Target, a TlpA family protein disulfide reductase from Burkholderiales: MTLGNACGFGQHQPGRYDARRRGFHEQVLARCHRHRGGVFLLYRPAKIPGELVTEFSHGASGSQVMVGGRCLQERCLTIVVAPWCPACRRMKGTISALRQQVEADGRPVFLVIGMDKPEALQNYARQHSETVLLDMNRSFTKRANIRSVPYFAVTNHKGEIVEEMKGGYDDVREMRRRLGV

Starting minibinder: MARFDYSDDEVRETAEYLYDRRPELFEGFSGSFDEVVDIVRKGMRRAGPSFNFEDFAEFIEREVRRRR

Here is the predicted structure of the unmutated complex.
Amino acid sequence: MTLGNACGFGQHQPGRYDARRRGFHEQVLARCHRHRGGVFLLYRPAKIPGELVTEFSHGASGSQVMVGGRCLQERCLTIVVAPWCPACRRMKGTISALRQQVEADGRPVFLVIGMDKPEALQNYARQHSETVLLDMNRSFTKRANIRSVPYFAVTNHKGEIVEEMKGGYDDVREMRRRLGV
Amino acid sequence: MARFDYSDDEVRETAEYLYDRRPELFEGFSGSFDEVVDIVRKGMRRAGPSFNFEDFAEFIEREVRRRR
């Protein structure tokens, strides 16, 4: 095996994996000179990693459940809000309508309340009639690198982000179109 | 994106929330609650439709210091 390194650097469209510059494409391996064995992908698609959060429904905190990670359906929608966030508060009805419509089409929706103290998360959760998820220790938002709210992401079966929206938007039809759900 | 206009009720609700639940943002501030509402309004206008708490809090703390 030659070095296998030069071949992998061909320039390529995002989403096409044949090499960055010149030669990375179906001809394979053409990374003939670089092989330092461990070098295989220079970039990875952004993902929402799996993390445990606290389920909240019927006025009470329940068990831990997983959010993020693999999506068993073709697309999963994750929404992150915070109790202190005015745009999130304004959008509460819009978010509920979005969730209802997307779930009616058979796609999972996870509404995560986070980025505040546990009691604030629980108080905000009581304002929701649907099941919501509480990021009680901030592990989910930290690992997903979510720093601004409201935040919307659609993931595929590998947990990779395929559509993303940051910030408020008051048109459910347009949000669904942009998110592909 | 155009600036987000928040109603007076939305601003006051946010100010009440922060003053009650995050009083450290207003540490040392001796002004009236109407001034708290004004500081929060400016922070909300600056943030628009998307809120990073660290940025929002830093703006509020800076305004509190400036108005001491």

The site centres on the target's Pro83, Trp84, Cys85, Pro86 and Ala87, a largely nonpolar stretch bordered by Arg89, Arg90 and loops carrying Asp116, Val149 and Gly168. The binder meets it with three helices and their adjoining loops.

All structures and outcomes here are computed, not measured, with binding changes reflecting how a prediction rates each interface. Each design alters the parent sequence, the best binder so far. Residues are the binder's unless assigned to the target.

## Design 1

Problem: Is the variant with Glu10 to Lys and Tyr17 to Phe a poorer binder than the starting sequence?

Solution: Yes, it is predicted to be far poorer. In the parent, Glu10 forms a salt bridge with target Arg90, and Tyr17 hydrogen-bonds to target Asp116. The variant has no reliable pose, but charge repulsion and the missing hydroxyl are plausible causes.

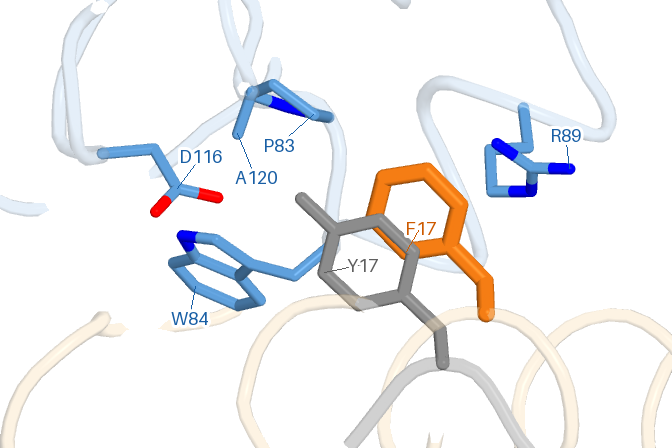
Tyr17 to Phe, old side chain gray and new orange, with target Pro83, Trp84 and Asp116 in blue. In every panel, a dashed line is a polar contact in that particular model; the discussion ignores those that don't recur across predictions.

## Design 2

Problem: After Phe4 to Asp, Ser50 to Arg and Phe51 to Met, does the binder bind more or less avidly?

Solution: Far less avidly, the prediction suggests. The parent rests Phe4 against target Arg90 and Phe51 across target Trp84 to Ala87, while Ser50 makes only glancing contact. Losing both rings may be responsible, though the variant cannot be placed with confidence.

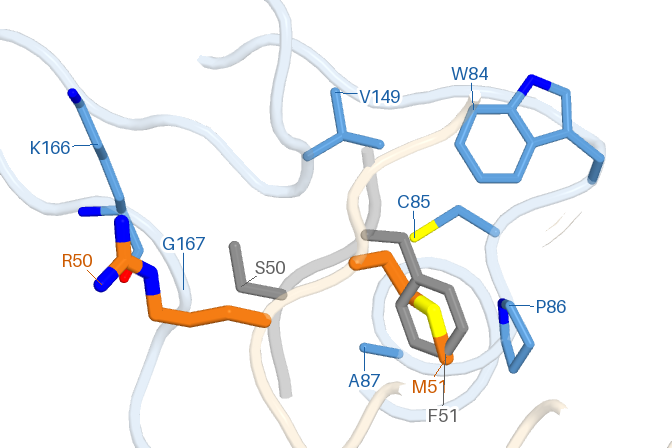
Phe51 to Met and Ser50 to Arg, with target Trp84, Pro86 and Val149.

## Design 3

Problem: Is binding enhanced by Leu18 to Phe and Asn52 to Ser?

Solution: Yes, predicted binding is enhanced, and this becomes the parent sequence. Phe18 packs against target Trp84, which leucine only grazed. Ser52 gives up a hydrogen bond to the backbone of target Arg147, while Thr14 gains one to target Arg89. Aromatic packing may outweigh the loss, but neither substitution is tested alone.

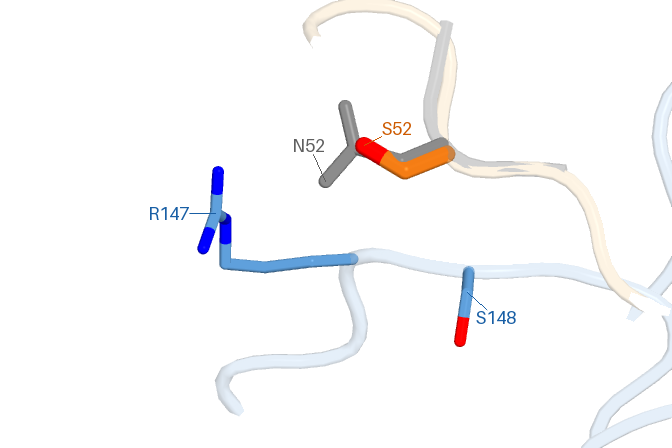
Asn52 to Ser, with target Arg147 and Ser148.

## Design 4

Problem: Do Pro49 to Ile and Phe53 to Met make a poorer binder than the parent sequence?

Solution: No, a better one is predicted, and both carry forward. Position 49 trades a backbone hydrogen bond with target Gly168 for packing against target Gly167, and Met53 keeps the contact with target Trp84. Ser50 now bonds to target Ser148, and Phe4 reaches target Met91. Removing proline's constraint may let the loop settle better.

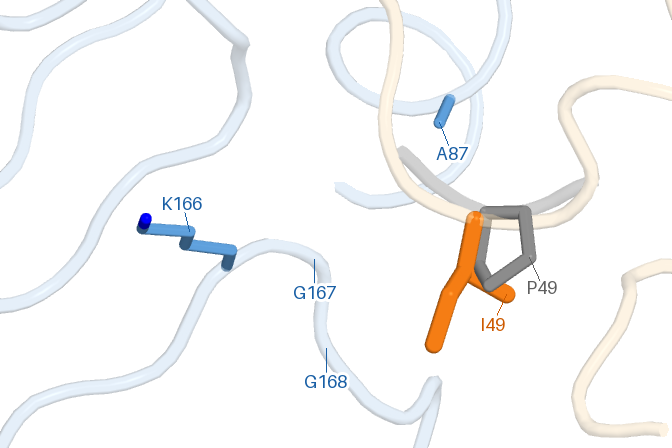
Pro49 to Ile, with target Gly167 and Gly168.

## Design 5

Problem: After Phe18 to Val and Met44 to Leu, is binding more or less avid?

Solution: Much less avid, as modelled. No dependable pose emerges. Phe18 and Met44 cover target Trp84 and Pro86 respectively in the parent, and shorter, branched replacements may fit those rings poorly.

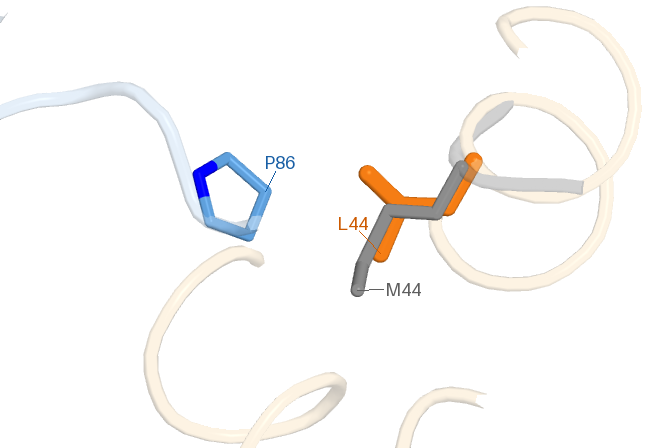
Met44 to Leu, with target Pro86.

## Design 6

Problem: Do Ser50 to Asp and Glu54 to Leu enhance binding?

Solution: No, computed binding is greatly diminished. Asp50 retains the hydrogen bond to target Ser148 and adds contact with target Lys166, while Leu54 loses only a faint touch on target Arg147. These contacts do not explain so large a drop.

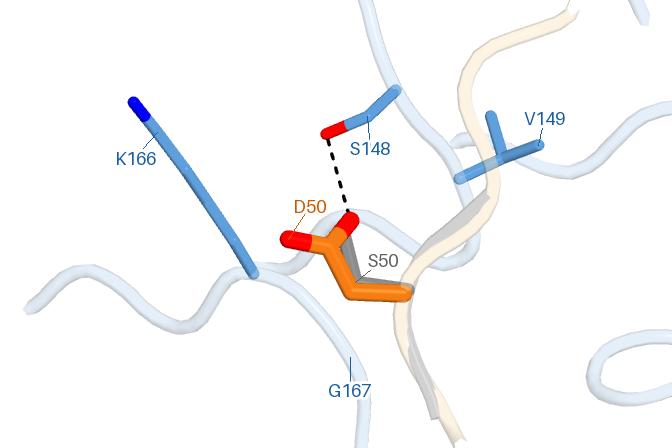
Ser50 to Asp, with target Ser148 and Lys166.

## Design 7

Problem: Is the variant with Arg21 to Glu, Arg22 to Tyr and Phe51 to Tyr a poorer binder?

Solution: No, it is predicted to bind better and becomes the parent sequence. Positions 21 and 22 previously offered little contact. Now Glu21 makes a backbone hydrogen bond to target Lys117, while Tyr22 lies against that lysine and bonds to target Asp116. Tyr51 preserves phenylalanine's contacts, so the gain plausibly comes from the wider interface.

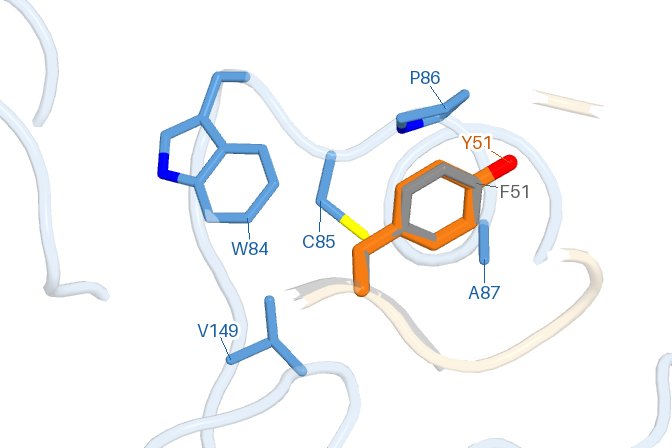
Phe51 to Tyr, with target Trp84 to Ala87 and Val149.

## Design 8

Problem: After Tyr6 to Phe and Tyr17 to Asn, does the binder hold on more or less avidly?

Solution: Less avidly, by prediction. Phe6 keeps its contact with target Pro86 and adds target Ala87. Asn17, however, loses tyrosine's packing on target Pro83 and Trp84 and its bond to target Asp116, probably the costlier change. Glu13 also stops packing against target Arg89.

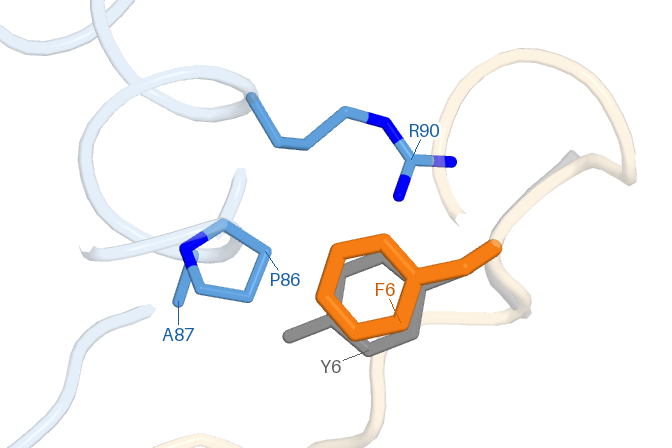
Tyr6 to Phe, with target Pro86, Ala87 and Arg90.

## Design 9

Problem: Is binding enhanced by Asp20 to Tyr, Ile49 to Asp and Tyr51 to Phe?

Solution: No, modelled binding is essentially unaltered, so the parent stays. Position 20 remains off the interface. Asp49 still meets target Gly167 and adds a bond to the backbone of target Gly168. Phe51 matches tyrosine's contacts, suggesting that the ring matters more than the hydroxyl.

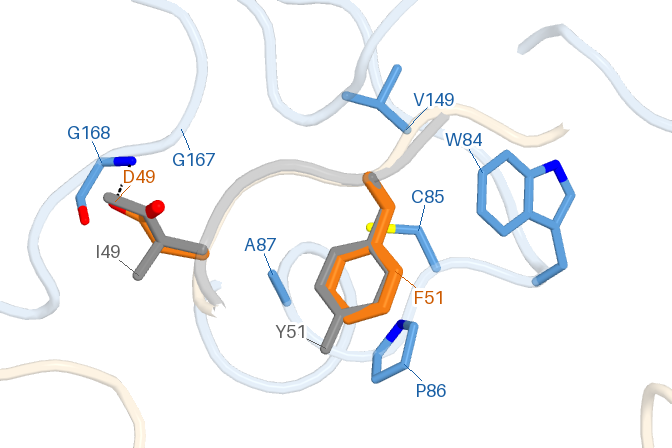
Tyr51 to Phe and Ile49 to Asp, with target Trp84, Pro86, Gly167 and Gly168.

## Design 10

Problem: Do Phe4 to Leu, Phe18 to Asn and Tyr51 to Gly make a poorer binder?

Solution: Yes, a far poorer one is expected, and its placement is uncertain. Three rings disappear: Phe4 from target Ala87, Arg90, Met91 and Asp170, Phe18 from target Trp84, and Tyr51 from the site's centre. Lost packing is the likely cause, though the individual costs cannot be separated.

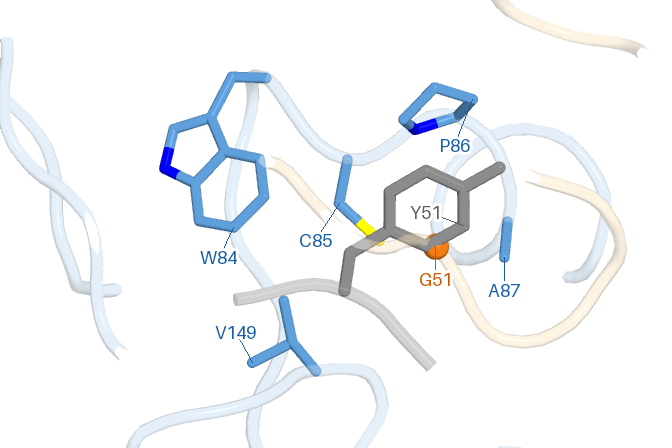
Tyr51 to Gly, with target Trp84 to Ala87 and Val149.

## Design 11

Problem: After Glu21 to Asn and Ser50 to Val, is binding more or less avid?

Solution: Apparently neither; predicted binding looks unchanged, and the parent stays. Asn21 keeps the backbone bond to target Lys117, which needs no particular side chain. Val50 exchanges the bond to target Ser148 for packing against target Lys166, perhaps an even trade.

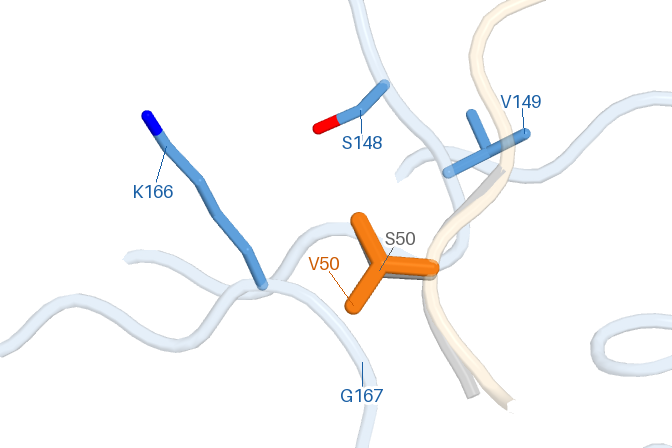
Ser50 to Val, with target Ser148 and Lys166.

## Design 12

Problem: Do Asp5 to Phe, Glu21 to Met and Gly48 to Leu enhance binding?

Solution: No, computed binding is sharply diminished. Positions 5 and 21 keep their backbone bonds, Met21 adds packing on target Glu119 and Ala120, and Leu48 loses glycine's light touch on target Ala87. The binder also shifts, and Phe4 leaves target Ala87, Arg90 and Met91. That loss may explain the drop, but which substitution triggers it is unclear.

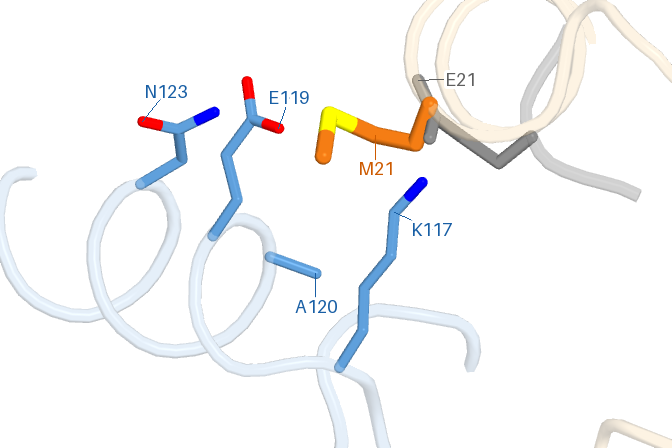
Glu21 to Met, with target Lys117, Glu119 and Ala120.

## Design 13

Problem: Is the variant with Phe18 to Ser, Ile49 to Lys and Met53 to Ser a poorer binder?

Solution: Yes, it is modelled as poorer. Ser18 no longer reaches target Trp84, although Ser53 still does, and Lys49 merely skims target Gly167 and its surroundings. New contacts from Thr14 to target Arg89 and Phe56 to target Trp84 seem insufficient to replace the lost packing.

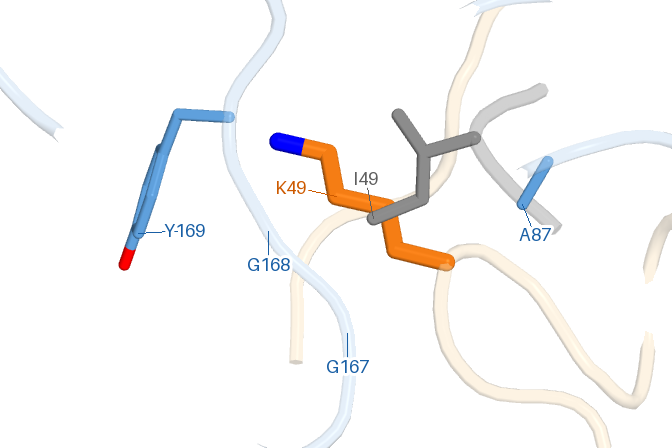
Ile49 to Lys, with target Gly167, Gly168 and Tyr169.

## Design 14

Problem: After Ala2 to Leu and Tyr6 to Glu, does the binder bind more or less avidly?

Solution: Far less avidly, the prediction indicates. Leu2 gains packing against target Tyr169, but Glu6 abandons target Pro86, whose nonpolar ring probably suits an aromatic neighbour better than a carboxylate. Asp5 also loses its backbone bond to target Arg90, and Phe4 its contact with target Ala87.

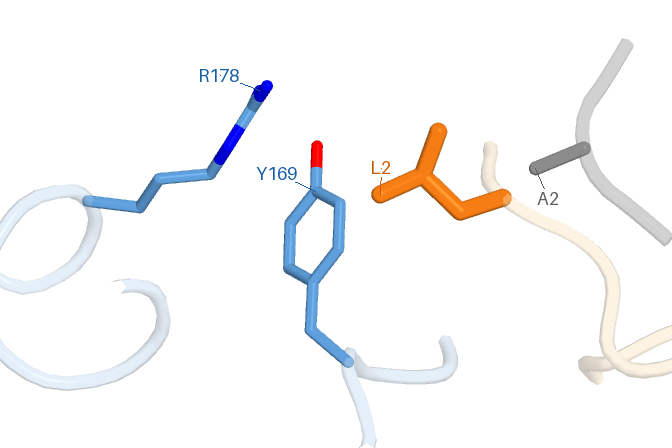
Ala2 to Leu, with the old binder laid onto the new pose beside target Tyr169 and Arg178.

## Design 15

Problem: Is binding enhanced by Glu13 to Lys and Tyr51 to Arg?

Solution: No, predicted binding is greatly diminished. Lys13 forfeits the salt bridge with target Arg89. Arg51 loses both the central packing and the backbone hydrogen bond with target Val149, and neighbouring Ile49 and Ser50 lose contacts too. Positive charge seems ill suited to either spot.

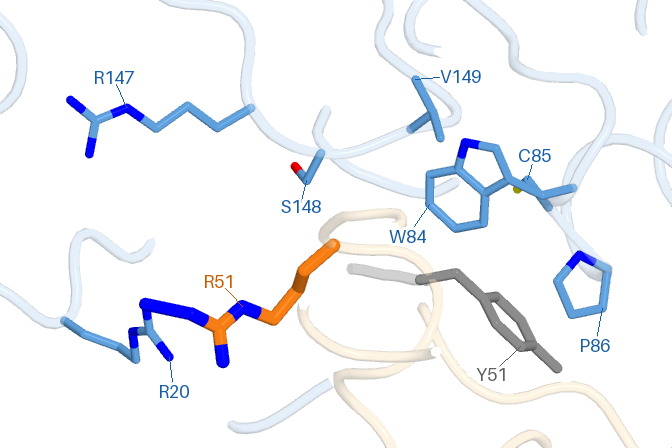
Tyr51 to Arg, with target Trp84, Arg147, Ser148 and Val149.

## What the predictions favor

Design 7 is the best overall, predicted to bind far better than the start, with a confidently modelled interface. It carries Leu18 to Phe, Arg21 to Glu, Arg22 to Tyr, Pro49 to Ile, Phe51 to Tyr, Asn52 to Ser and Phe53 to Met.

Its sequence: MARFDYSDDEVRETAEYFYDEYPELFEGFSGSFDEVVDIVRKGMRRAGISYSMEDFAEFIEREVRRRR

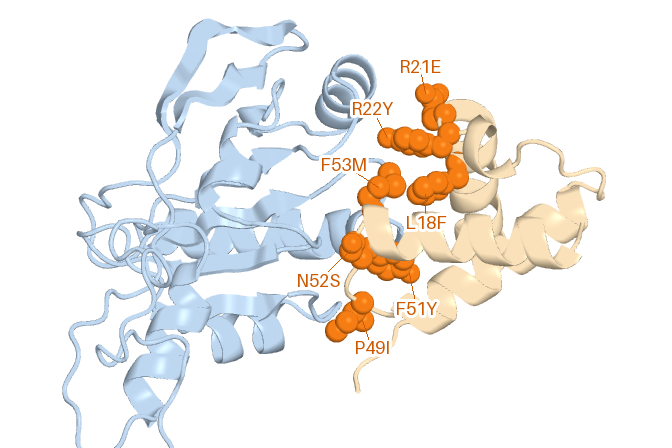
The final complex, target pale blue and binder pale orange, with side chains that differ from the start as orange spheres.

Because substitutions come in groups, preferences at single positions are inferences. The predictions favor covering target Trp84 and Pro86 with large, mostly aromatic side chains: Tyr6, Tyr17, Phe18, Met44, Met53 and either Phe or Tyr at 51, whose backbone pairs with target Val149. Around this core they favor Phe4 against target Arg90 and Met91, Glu10 and Glu13 opposite the target's Arg90 and Arg89, and Tyr17 and Tyr22 bonding to target Asp116.

Positions 20, 21, 49 and 50 tolerate some variety. The changes to avoid are those that accompany predicted losses: shrinking the interface rings, reversing the charge at 10 or 13, placing charge at 6 or 51, and gaining peripheral contacts while dislodging Phe4.